# Side chains at the interface of a minibinder and the ferric uptake regulation protein

The target was the ferric uptake regulation protein from Pseudomonadota.

Target sequence: MPAMPALAALHDNAIRLIRDRDAIATAARVQVLRLLLATHATVSHQSLTQAALDEGQPLDKVTLYRVLDWLVAQGLAHSVTGQDRVRRFGIADVHHGHAHFECDACGQLFCLPERASLPMPAAPDGFEARRVDITIHGRCAACARTARSNVLT

Starting binder sequence: SREELEEKFEFYAVNAIYNFDMLLKAIRRNGKGKAPLSLVDHYAGEFEFYYSEAMYYYRRLKQ

The two are predicted to dock like this:
């Protein structure tokens, strides 16, 4: 079936990003990257497996792990492990530090937009920094709405 | 640069449109008992995020 215009744009964007790395845009690479492009939340292997199944294009576990590791190696995705010890993946924008918001209520980890102004600490003299990871803890918008609704009579 | 602002605007706008379409689909399925309300809430949150980001870059482009 013809894809929605927005879905086609996400698909073409995924192909472009892969080809910018001088890599082959295999169907699995494009599918997984497109799924990551469509959300600002980070997602687990299980969530991605379910999303692929829901699209009618199921993806076996071994292929999914290999594609995700490849995307991380290419700087197209990043991984983060929440307090629940579940490894999650999100879209990577650039080769510099990433900021996340971890919701204490639902446990989701959201990627913060680059325009969010965050202080970036410097490493001590003589240390060689490779990466900075920042996580803000609190309640996400959905969980905050639920808390406010619980005040209503 | 203006080129970077236009690229960011388009990225967030495309995602807003996609998530809004998914929200409409989720609402219809929830009304038929085929999807939970939590799925509707998910796409509504994604739409709100992407729409808000798109409008930020739109305002920057008007400057």
């Amino acid at each position: 079936m013809p894809a929605m215009p927005a879905l086609a744009a996400l698909h073409d964007n995924a192909i472009r990003l892969i080809r910018d790395r001088d890599a082959i845009a295999t169907a699995a690479r494009v599918q997984v990257l497109r799924l990551l492009l469509a959300t600002h939340a980070t997602v687990s292997h299980q969530s991605l497996t379910q999303a692929a199944l829901d699209e009618g294009q199921p993806l076996d576990k071994v292929t999914l792990y290999r594609v995700l590791d490849w995307l991380v190696a290419q700087g197209l995705a990043h991984s983060v492990t929440g307090q629940d010890r579940v490894r999650r993946f999100g879209i990577a924008d650039v080769h510099h530090g990433h900021a996340h918001f971890e919701c204490d209520a639902c446990g989701q980890l959201f990627c913060l937009p680059e325009r969010a102004s965050l202080p970036m600490p410097a490493a001590p003299d003589g240390f060689e920094a490779r990466r900075v990871d920042i996580t803000i803890h609190g309640r996400c918008a959905a969980c905050a709405r639920t808390a406010r609704s619980n005040v209503l009579t | 640069s203006r080129e970077e602002l236009e690229e960011k605007f388009e990225f967030y706008a495309v995602n807003a449109i996609y998530n809004f379409d998914m929200l409409l689909k989720a609402i219809r399925r929830n009304g038929k008992g085929k999807a939970p309300l939590s799925l509707v809430d998910h796409y509504a949150g994604e739409f709100e995020f992407y729409y808000s980001e798109a409008m930020y870059y739109y305002r920057r482009l008007k400057q």

All structures and effects on binding described here were computational predictions, not measurements.

## The target's Arg115 loop and nearby surfaces

Y18L, E53L and Y56D together: predicted binding deteriorated versus the starting design, which was the incumbent, or best design so far. In the binder's first helix, Tyr18 had rested against target Met4, Leu7, Leu10 and Ala38. In its second, Glu53 had touched target Pro113 and formed a salt bridge with target Arg115, against which binder Tyr56 also lay. The variant could not be placed reliably on the target, and no single mutation could be blamed.

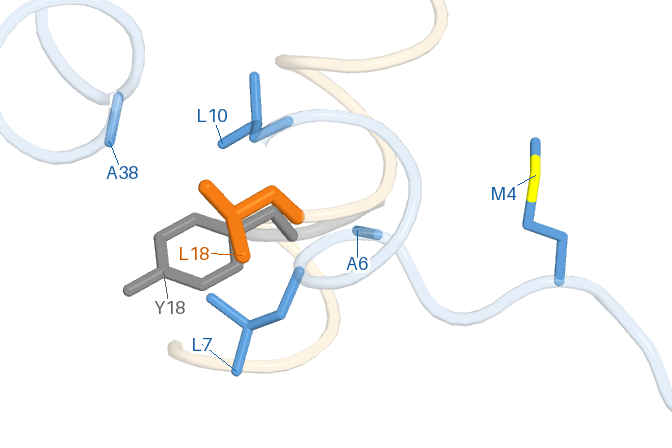
Y18L, with the old side chain in gray, the new one in orange, and target Met4, Ala6, Leu7, Leu10 and Ala38 in blue. Here and below, any dashes link polar atoms that lie close in one sampled model; only those that persist from model to model count as bonds in the text.

With Y56Q alone, binding was expected to decrease relative to the incumbent. An aromatic ring offers a broad face to an arginine, and glutamine may have been a poorer partner for target Arg115. The variant's position was too uncertain to confirm this.

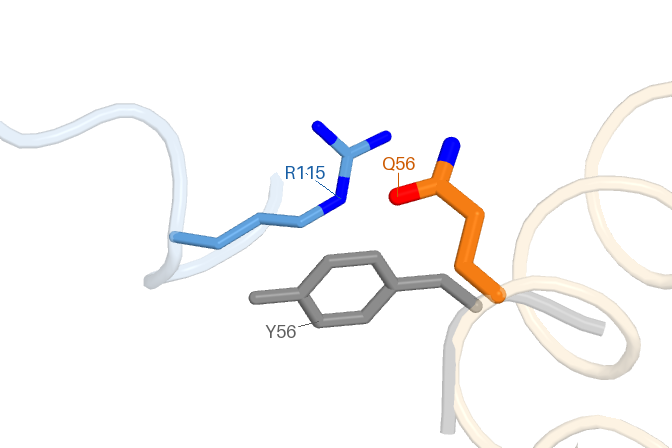
Y56Q beside target Arg115.

## The target's loops at His40 and Pro113

When introduced together, N19Q, E46L and F49Y impaired modelled binding. Binder Asn19 had donated a hydrogen bond to the backbone of target Ala38, binder Glu46 had hydrogen-bonded to target Thr39 and His40, and binder Phe49 had leaned on target His40 and Pro113. With no dependable model of the new complex, the effects of a longer amide, a lost carboxylate and an added hydroxyl could not be separated.

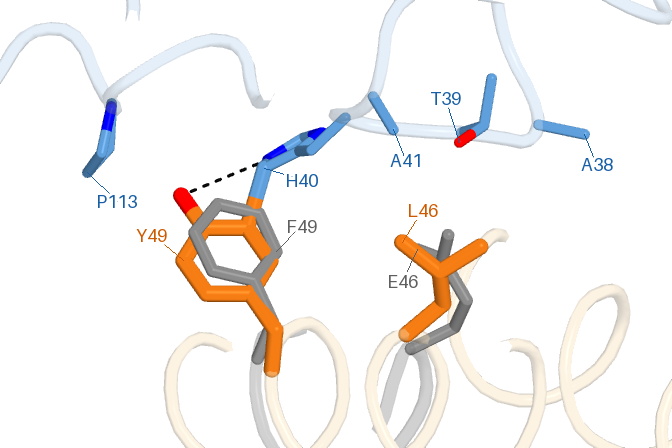
E46L and F49Y with target Ala38, Thr39, His40, Ala41 and Pro113.

Predicted binding under N15G, D21A and E46I was impaired. Binder Asn15 had only grazed target Leu10, Leu37, Ala38 and Thr39, while binder Asp21 had touched target Met4. Glycine can loosen a helix, and isoleucine could not supply the hydrogen bonds of binder Glu46. Either might have mattered, but no clear binding arrangement emerged.

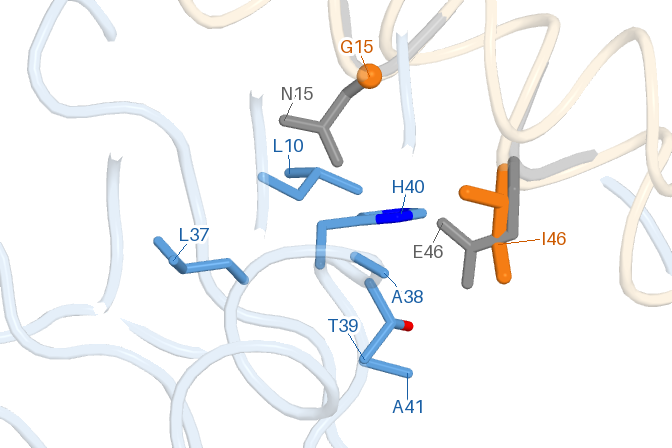
E46I and N15G, laid onto the earlier design's pose, near target Leu10 and Leu37 through Ala41.

Next to the incumbent, the single E46I variant was predicted to bind worse. Although its placement was unreliable, it showed that this mutation was enough for a setback. The likely cause was the loss of hydrogen bonds to target Thr39 and His40, including one to the His40 backbone.

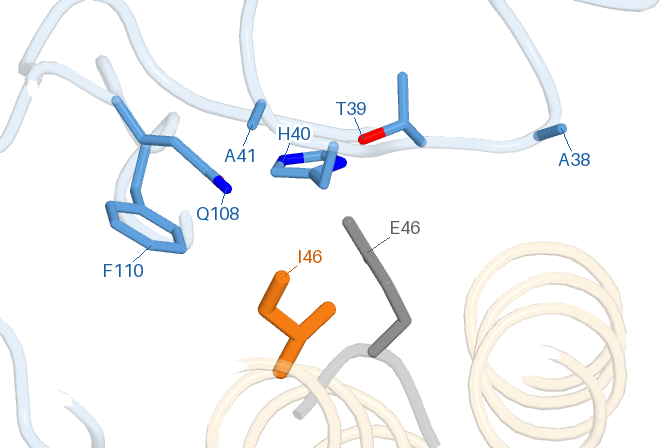
E46I with target Ala38 through Ala41, Gln108 and Phe110.

With N19S, F49H and E53N, the modelled association seemed to deteriorate. Serine had less reach toward the backbone of target Ala38, histidine offered a smaller, more polar ring to target His40 and Pro113, and asparagine had no charge to pair with target Arg115. The model was too uncertain to distinguish among these explanations.

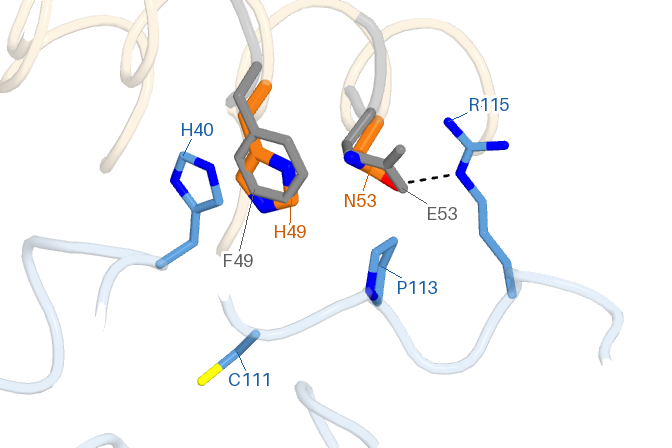
E53N and F49H with target His40, Cys111, Pro113 and Arg115.

E53Y alone: computed binding deteriorated versus the incumbent. Tyrosine might in principle have covered target Pro113, but it could not replace the salt bridge from binder Glu53 to target Arg115. Lost charge or added bulk could have been responsible, and the new ring's position remained unresolved.

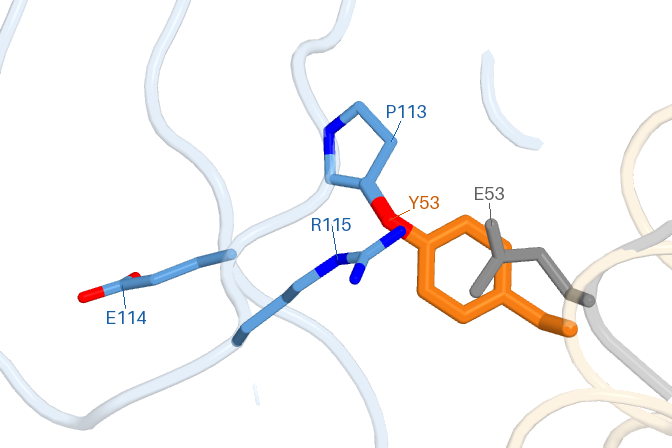
E53Y with target Pro113, Glu114 and Arg115.

With E46L, binding was expected to decrease, leaving the starting design as the incumbent. Like isoleucine, leucine gave no trustworthy complex. Two differently shaped hydrophobic residues had now fallen short, suggesting that target Thr39 and His40 favored a hydrogen-bonding partner at binder position 46.

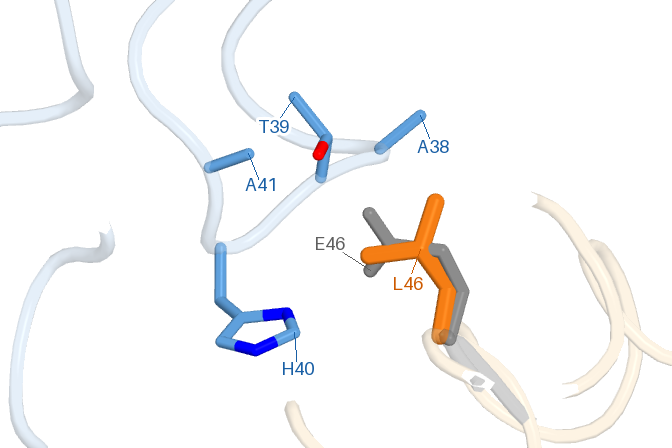
E46L, laid onto the earlier design's pose, with target Ala38, Thr39, His40 and Ala41.

## The surface from target Ala38 to Asp54, and the interface rim

Introduced together, A26M, Y50F and Y56E greatly improved predicted binding, and all three were carried forward. Binder Ala26 had made no lasting contact, whereas the longer Met26 reached target Asp54. Binder Phe50 stayed against target Ala38 and Thr39 but gave up the tyrosine's hydrogen bonds to the backbone of target Thr39 and His40. Binder Glu56 lost the contact that Tyr56 had made with target Arg115.

Elsewhere, binder Tyr18 gained a hydrogen bond to target Glu55, and binder Met22 settled against target Asp54 and Glu55. Closer engagement of this acidic patch may have outweighed the losses, though the gain could not be assigned to one mutation.

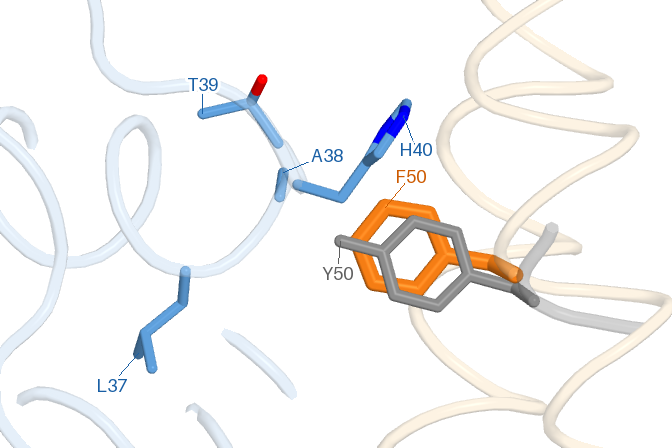
Y50F with target Leu37, Ala38, Thr39 and His40.

Modelled binding under Y12I was impaired relative to the new incumbent. Binder Tyr12 had only brushed target Pro113, and Ile12 made no persistent contact, so the local contacts explained little. Binder Phe11 gained a contact with target Asn13, while binder Lys8 lost its salt bridge to target Glu114, which suggested an indirect effect on how the helix sat.

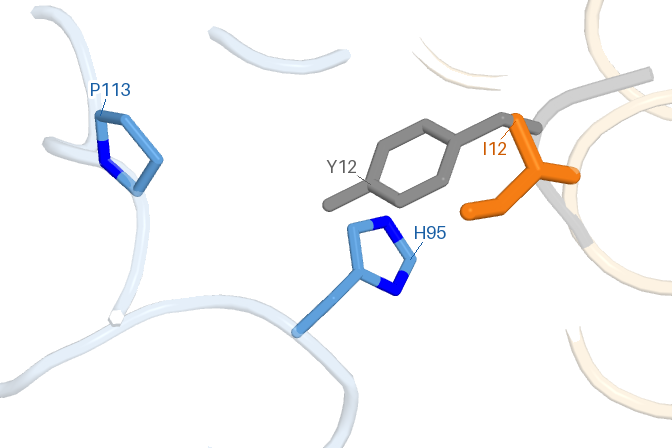
Y12I with target His95 and Pro113.

## The target's N-terminal region

Next to the incumbent, the variant with D21E and E53Q was predicted to bind about equally well, and it was not kept. Binder Asp21 had no stable contact in the incumbent, while the longer Glu21 reached target Met4. Binder Glu53, which by then only touched target Pro113, lost that contact as glutamine, and binder Arg60 came close to the like-charged target Arg115. These gains and losses may have cancelled.

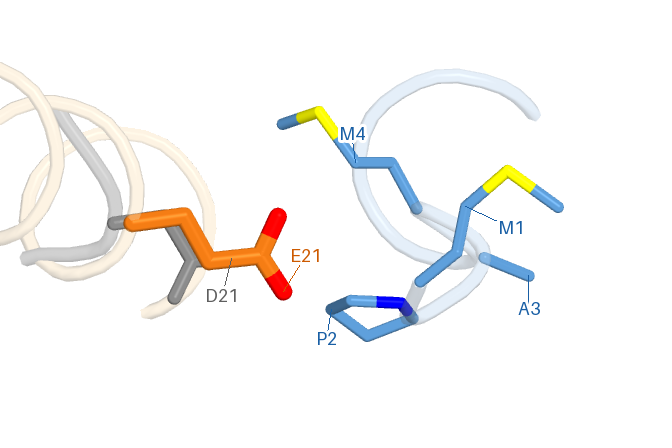
D21E with target Met1, Pro2, Ala3 and Met4.

With D21N and Y43Q, the computed association deteriorated sharply. Binder Asn21 touched target Pro2, but binder Gln43 lost both the hydrogen bond and the packing that Tyr43 had provided at target Asp54. Binder Tyr18 and Met22 also lost their hold on the acidic patch, and binder Arg60 again approached target Arg115. A new hydrogen bond from binder Asn15 to the backbone of target Leu37 did not compensate. Disruption around Asp54 was a plausible cause, although neither mutation was tested alone.

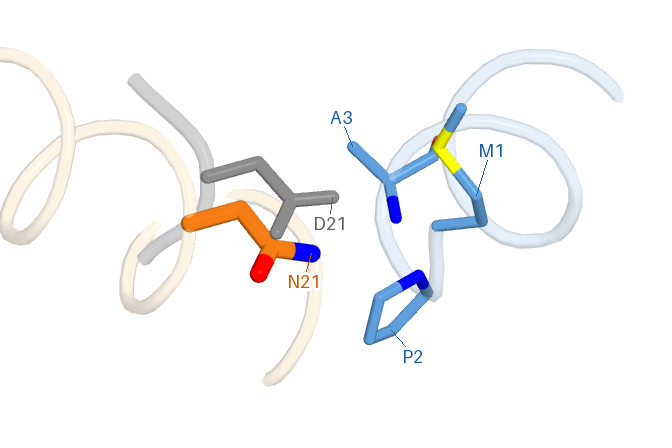
D21N with target Met1, Pro2 and Ala3.

V14A: predicted binding improved over the incumbent, and the mutation was kept. Binder Val14 had touched target Ala6, Ala9 and Leu10, while Ala14 retained only Leu10. However, neighboring binder Asn15 now nestled against target Leu10 and Ala38. The smaller side chain may have let the helices fit together better, and alanine also favors helical structure more than valine does.

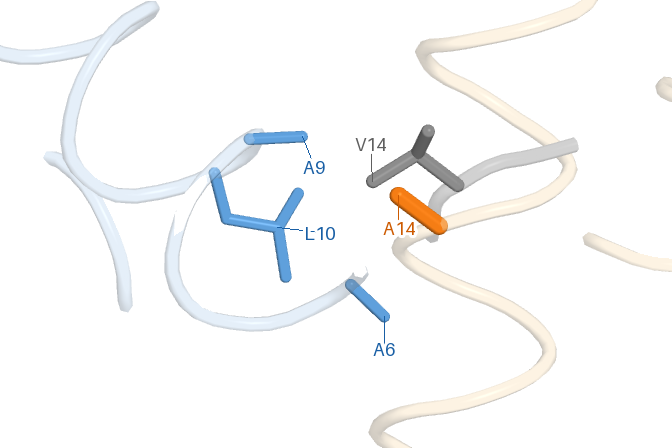
V14A with target Ala6, Ala9 and Leu10.

## Target Ala38, Thr39 and the acidic patch

With F50I, binding was expected to fall far below that of the incumbent. The ring of binder Phe50 had lain against target Ala38 and Thr39, as had the tyrosine before it. Shorter and branched near the backbone, isoleucine probably could not cover the same surface, although the variant had no reliable placement to inspect.

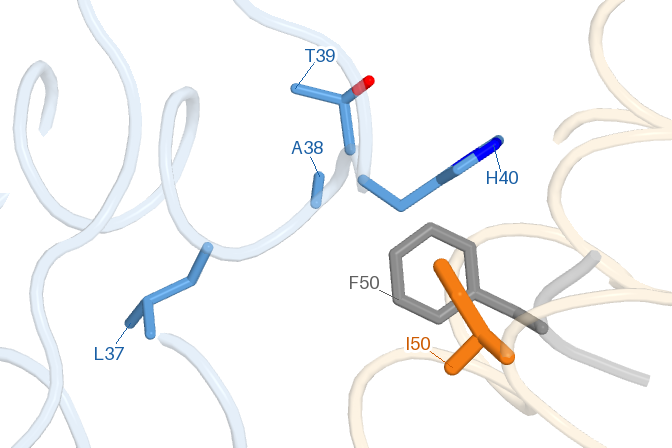
F50I with target Leu37, Ala38, Thr39 and His40.

When introduced into the binder, M22K severely impaired predicted binding. Binder Met22 had rested against target Asp54 and Glu55, so a positive charge might have looked attractive, yet no convincing complex emerged. Methionine may have filled a snug site where lysine would have had to shed water without forming a well-aligned salt bridge.

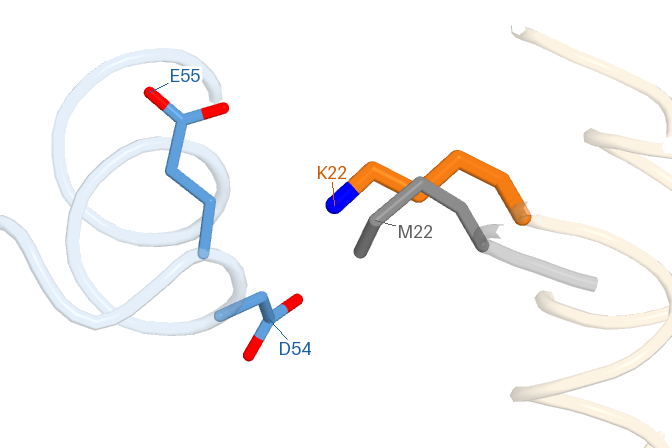
M22K with target Asp54 and Glu55.

Computed binding under L39R and E56Y was improved, and both mutations were kept. Binder Leu39 had simply touched target Asp54, whereas Arg39 formed a salt bridge with it and lay against target Gln50. Restoring binder Tyr56 recovered the contact with target Arg115. Both changes made chemical sense, but their shares of the gain were unknown.

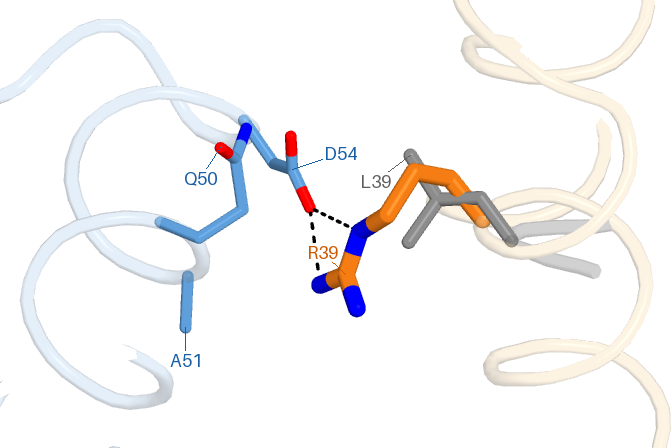
L39R with target Gln50, Ala51 and Asp54.

## The whole interface

That last variant was the best overall, with a confidently modelled interface and far better predicted binding than the start. It carried V14A, A26M, L39R and Y50F, with position 56 back at its original tyrosine.

Final binder sequence: SREELEEKFEFYAANAIYNFDMLLKMIRRNGKGKAPLSRVDHYAGEFEFFYSEAMYYYRRLKQ

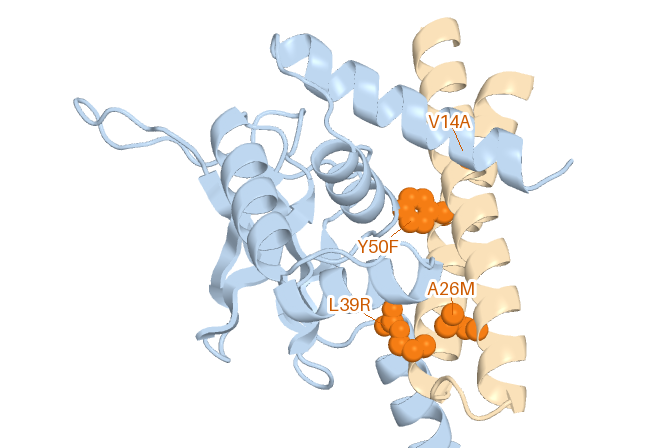
The final complex, with the target in pale blue, the binder in pale orange and the side chains that differ from the start as orange spheres.

Along the target's N-terminal helix, the predictions favored a small residue, alanine, at binder position 14. The best design also retained binder Tyr18, spanning target Leu7, Leu10, Ala38 and Glu55, and binder Asn19, bonded to the backbone of target Ala38, though neither was varied alone. Around target Asp54 and Glu55, the favored combination mixed packing with polar contacts: binder methionines at 22 and 26, a hydrogen-bonding tyrosine at 43 and an arginine at 39.

At target Ala38 through His40, the predictions favored a hydrogen-bonding glutamate at binder position 46 and an aromatic ring at 50, with Phe49 retained alongside. Near target Arg115, they favored binder Glu53 and Tyr56, although both could be replaced in some combinations. They argued against aliphatic residues at binder position 46, isoleucine at 12 or 50, tyrosine at 53, glutamine at 56, and lysine at 22, despite that position's acidic neighbors on the target.